# A nanobody against a Vibrio Ig-like domain protein

A glutamate on one of the target's strands was the distinctive feature of this site, taking hydrogen bonds from the nanobody's CDR2 loop, with aspartates and lysines nearby. The target was a bacterial Ig-like domain-containing protein from Vibrio.

Target sequence: MKIKSKIILTMCFTAFGSSGSQNVEPTSVVLTYDNSSISAEIHQDRRFDTIKDNDEENVEFSGSVTKDSSDYIVDVLVVRKSKSRKSSRELNTTILVQSEQIETPIVIGGVNSEIFSITLK

Starting nanobody: QVQLQESGGGLVQPGGSLRLSCAASGFPFEFDPMYWVRQAPEKGLEWVSTISLTGLLTYYADSVKGRFTVSRDNAKNTLYLQMNSLKPEDAAQYYCAKNLNGSSLGENFYRGQGTQVTVSS

All structures and binding outcomes here were computed, and none was measured. Numbering runs sequentially along each chain, not by an antibody scheme.

That glutamate, Glu60, met the binder's Ser52 and Thr54. Binder Leu57 and Tyr59 lay against target Asp49, while Phe31 in CDR1 rested on target Lys81, Ser82, Lys86 and Ser87. Each variant changed the binder and was compared with the baseline, the best design up to that point.

## 1. Positions 52 and 53

Histidine in place of Ser52, with glutamine in place of Leu53, came out far behind in the prediction. Serine had hydrogen-bonded to target Glu60, and leucine had lain against Asn58, Val79 and Lys81. The variant could not be placed reliably, leaving no new contacts to interpret.

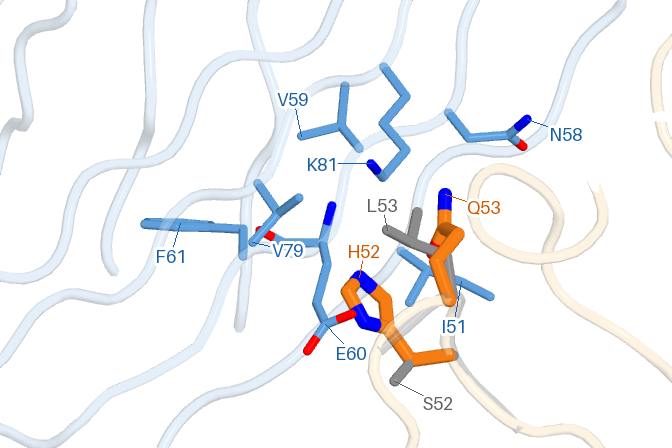
His52 and Gln53 (orange) and the old side chains (gray), overlaid on the earlier pose near target Asn58, Glu60 and Lys81 (blue). In every panel, a dashed line is a polar contact in that particular model; some don't hold up in repeat predictions, and the text doesn't count them.

## 2. Position 53

Alanine in place of Leu53 gave a far better predicted binder and became the baseline. Alanine kept the contact with target Lys81, gave up Asn58 and Val79, and gained a backbone hydrogen bond to Glu60. Binder Phe31 reached target Lys83, although Phe31 and Tyr35 lost their hydrogen bonds. The smaller side chain probably let CDR2 settle closer to Glu60.

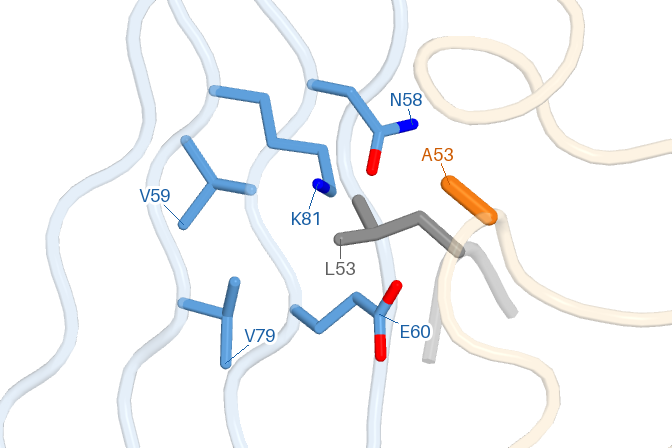
Alanine in place of Leu53, with target Asn58, Glu60, Val79 and Lys81.

## 3. Positions 59 and 102

Valine in place of Tyr59 and glutamate in place of Gly102, in CDR3, were expected to hurt greatly. No dependable pose emerged. Valine cannot supply tyrosine's hydrogen bond to target Asp49, and the glutamate may have been repelled by target Asp53, so either could have been responsible.

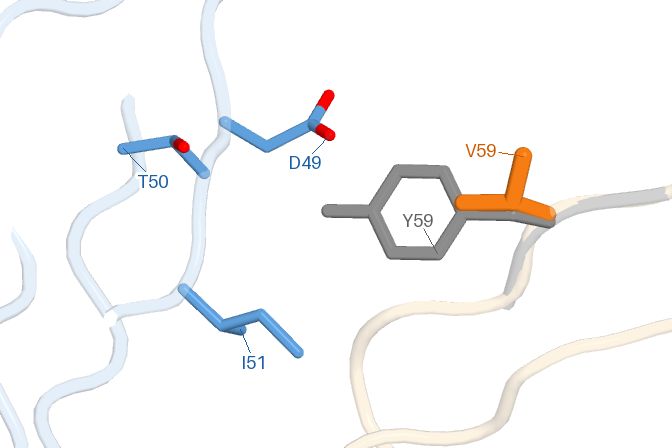
Valine in place of Tyr59, overlaid on the earlier pose beside target Asp49 and Ile51.

## 4. Positions 53 and 101

With tyrosine in place of Ala53 and lysine in place of Asn101, the nanobody was a far poorer predicted binder, its placement uncertain. Asn101 had only grazed target Asp53, Asn54 and Asp55. A ring may not fit where alanine met target Glu60 and Lys81, though tyrosine was not tried alone.

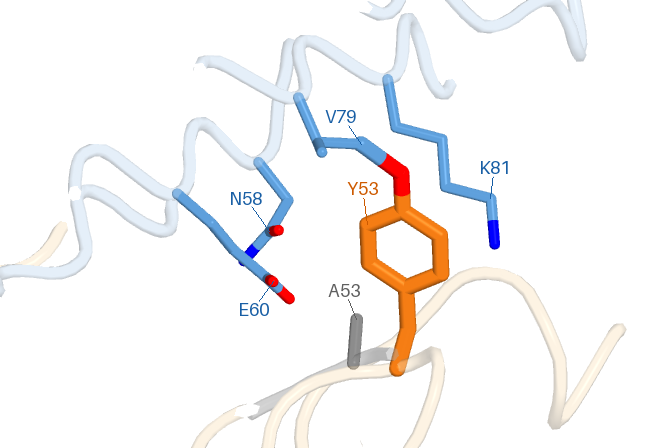
Tyrosine in place of Ala53, with target Glu60, Val79 and Lys81.

## 5. Position 57

Phenylalanine in place of Leu57 fell far behind in the prediction. The ring kept leucine's contact with target Asp49 and added Ser62, but binder Ser52 lost its hydrogen bond to Glu60, and Thr54 came off target Val79. The extra bulk seems to have unsettled the rest of CDR2.

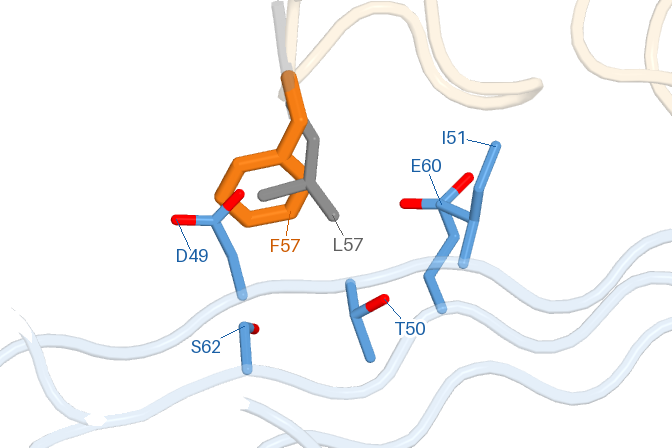
Phenylalanine in place of Leu57, with target Asp49, Glu60 and Ser62.

## 6. Position 30

Arginine in place of Glu30, in CDR1, was expected to hurt badly. Both residues merely brushed target Lys81, so direct contacts did not explain the result. Reversing a charge near the target's lysines may have cost longer-range attraction.

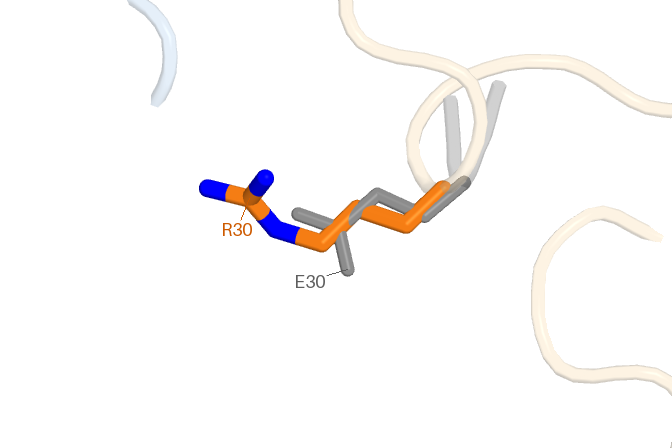
Arginine in place of Glu30, with no target residue near enough to draw.

## 7. Positions 28 and 32

Aspartate in place of Pro28 and tyrosine in place of Asp32 came out ahead in the prediction, and both entered the baseline. Where proline had scarcely reached target Lys86, aspartate formed a salt bridge. Tyrosine traded a salt bridge with target Lys83 for packing against it, and removed a negative charge beside target Asp53. Either change could have supplied the gain.

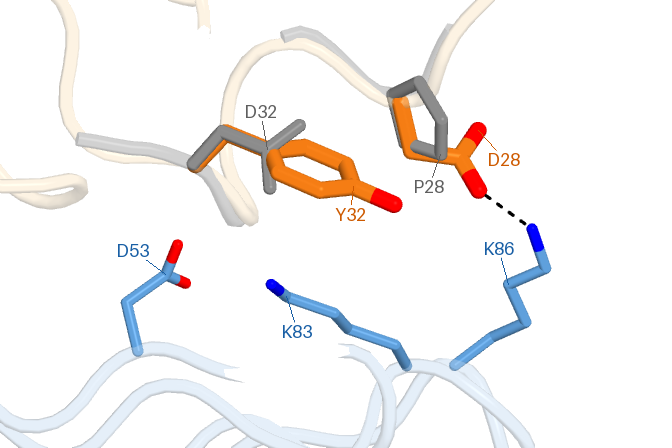
Aspartate in place of Pro28 and tyrosine in place of Asp32, with target Asp53, Lys83 and Lys86.

## 8. Positions 32 and 102

Methionine in place of Tyr32, with arginine in place of Gly102, made a much poorer predicted binder. Methionine still lay against target Lys83, while arginine found no lasting partner. A flexible chain may support the lysine less well than a ring, but the arginine could also have been costly.

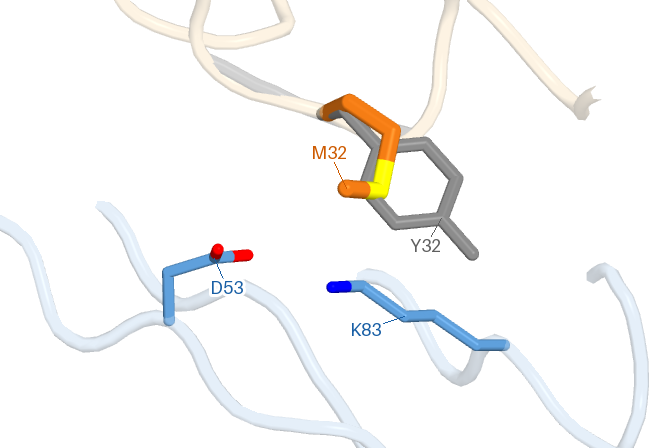
Methionine in place of Tyr32, with target Asp53 and Lys83.

## 9. Position 32

On its own, threonine in place of Tyr32 was expected to hurt greatly. The contact with target Lys83 disappeared and the binder shifted. Threonine was presumably too short to lie along the lysine's hydrocarbon stem.

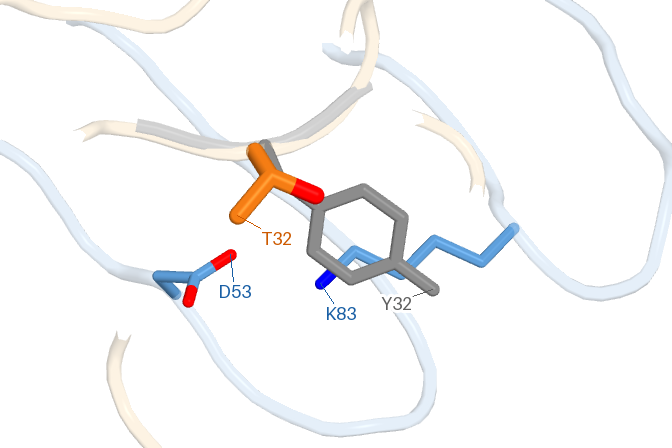
Threonine in place of Tyr32, with target Asp53 and Lys83.

## 10. Positions 33 and 53

Alanine in place of Pro33 and asparagine in place of Ala53 came out behind in the prediction. Both positions kept their contacts, and asparagine added target Asn58. The pose moved, with binder Tyr35 gaining a hydrogen bond to target Asp53 and Ser52 leaving target Ile51. These exchanges did not clearly account for the loss.

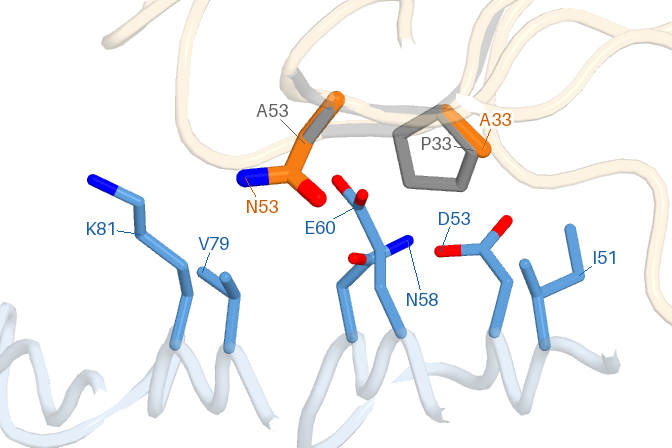
Ala33 and Asn53 near target Asp53, Asn58 and Glu60, with the old binder laid onto the new pose.

## 11. Positions 33 and 52

Tyrosine in place of Pro33, with arginine in place of Ser52, yielded a far poorer predicted binder that lacked a trustworthy pose. Proline had rested on target Asp53, and serine had touched Ile51 while hydrogen-bonding to Glu60. There may have been too little room for such large replacements.

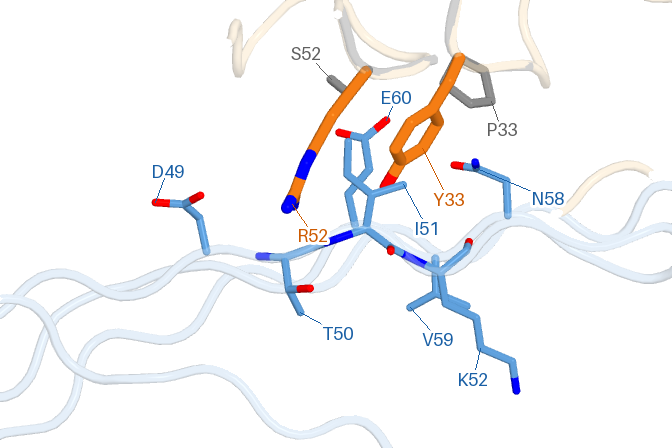
Tyr33 and Arg52, overlaid on the earlier pose near target Ile51, Asn58 and Glu60.

## 12. Positions 54 and 102

Isoleucine in place of Thr54 and histidine in place of Gly102 were expected to hurt. Isoleucine preserved the packing and backbone hydrogen bond at target Glu60 but lost the side-chain bond. Histidine gained a hydrogen bond to the backbone of target Asp53, perhaps too little to offset the missing hydroxyl.

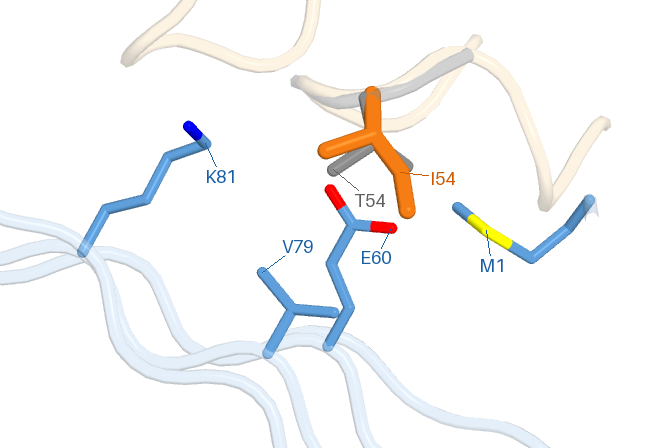
Isoleucine in place of Thr54, with target Glu60, Val79 and Lys81.

## 13. Positions 30 and 32

Phenylalanine in place of both Glu30 and Tyr32 landed far behind in the prediction. The rings leaned on target Lys81 and Lys83 respectively, but the binder moved and its Phe31 lost Lys83. Removing the negative charge, the hydroxyl or both may have mattered beside these lysines.

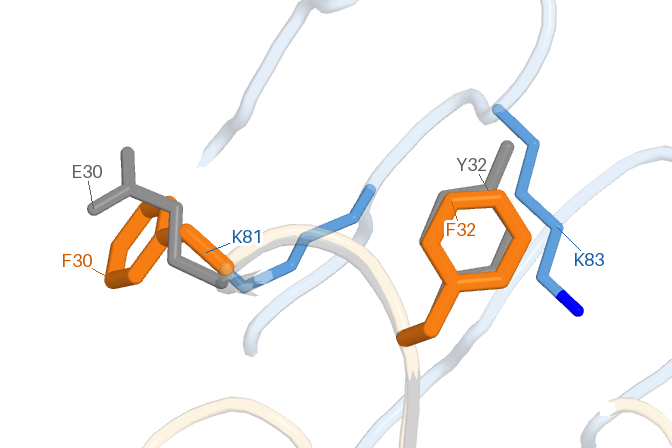
Phe30 and Phe32 near target Lys81 and Lys83, with the old binder laid onto the new pose.

## 14. Positions 53 and 102

Glycine in place of Ala53, with tyrosine in place of Gly102, was a far poorer predicted binder. Yet tyrosine hydrogen-bonded to target Asp53, Asn54, Asp55 and Lys83, and binder Glu30 gained a salt bridge to Lys81. Glycine lost alanine's packing on that lysine and may have loosened CDR2, or CDR3 may have needed its own glycine.

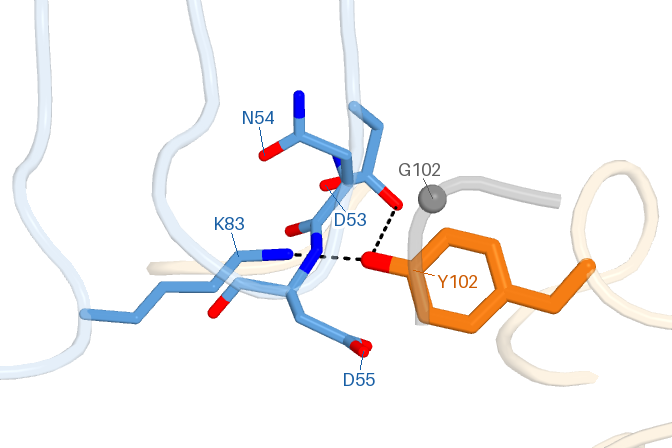
Tyrosine in place of Gly102 near target Asp53, Asn54, Asp55 and Lys83, with the old binder laid onto the new pose.

## 15. Positions 33 and 56

Aspartate in place of Pro33 and arginine in place of Leu56 were expected to help, and both joined the baseline. Leucine had hardly met the target, whereas arginine lay against Leu77 and formed a salt bridge with Glu90. Aspartate added a hydrogen bond to target Asn58 and a backbone hydrogen bond to Asp53. Together these gains apparently outweighed the like charges of binder Asp33 and target Asp53.

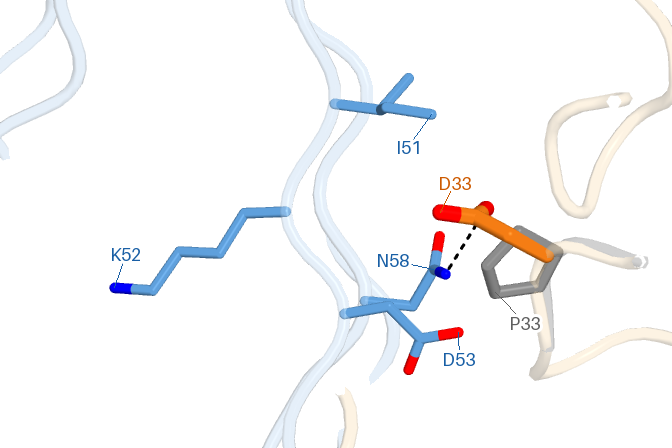
Aspartate in place of Pro33, with target Ile51, Asp53 and Asn58.

## 16. Position 28

Glutamine in place of Asp28 came out about level in the prediction, so aspartate stayed. The pose shifted, and the salt bridge to target Lys86 gave way to packing, suggesting that this charge was dispensable.

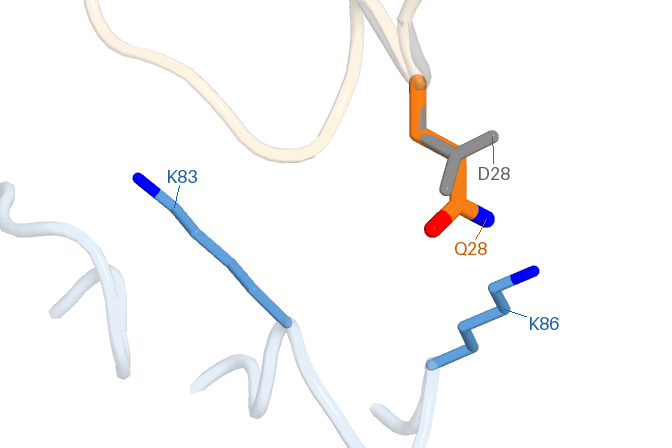
Glutamine in place of Asp28 near target Lys83 and Lys86, with the old binder laid onto the new pose.

## What the predictions favor

Variant 15 was best overall, a far better predicted binder than the start, with a confidently modelled interface. It differed from the start by Asp28, Tyr32, Asp33, Ala53 and Arg56.

Final nanobody: QVQLQESGGGLVQPGGSLRLSCAASGFDFEFYDMYWVRQAPEKGLEWVSTISATGRLTYYADSVKGRFTVSRDNAKNTLYLQMNSLKPEDAAQYYCAKNLNGSSLGENFYRGQGTQVTVSS

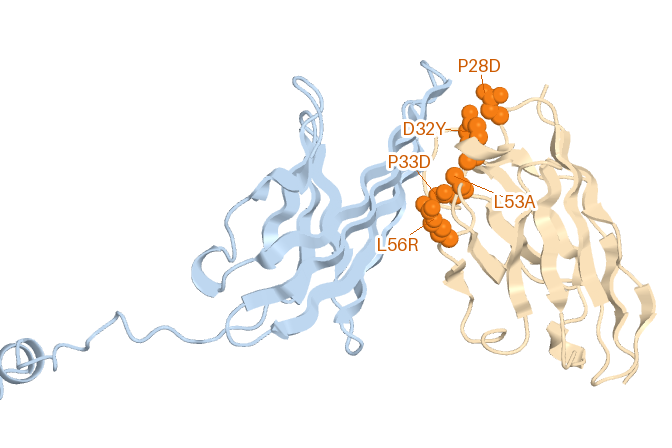
The final complex, with the target pale blue, the binder pale orange and the changed side chains as orange spheres.

In CDR2, the predictions favored small residues around target Glu60: hydroxyls at 52 and 54, and alanine at 53, the only change expected to help when made alone. Leu57 and Tyr59 covered target Asp49, while Arg56 reached Leu77 and Glu90.

In CDR1, they favored Phe31 and Tyr32 against the target's lysines, glutamate at 30, and aspartate or glutamine at 28. Asp33 supplied hydrogen bonds, though its benefit was never separated from that of Arg56.

The predictions argued against bulk at 53 or 57, a positive charge at 30 and a short side chain at 32. On the weaker evidence of paired changes, they also discouraged enlarging Ser52 or replacing Gly102, even when that added contacts.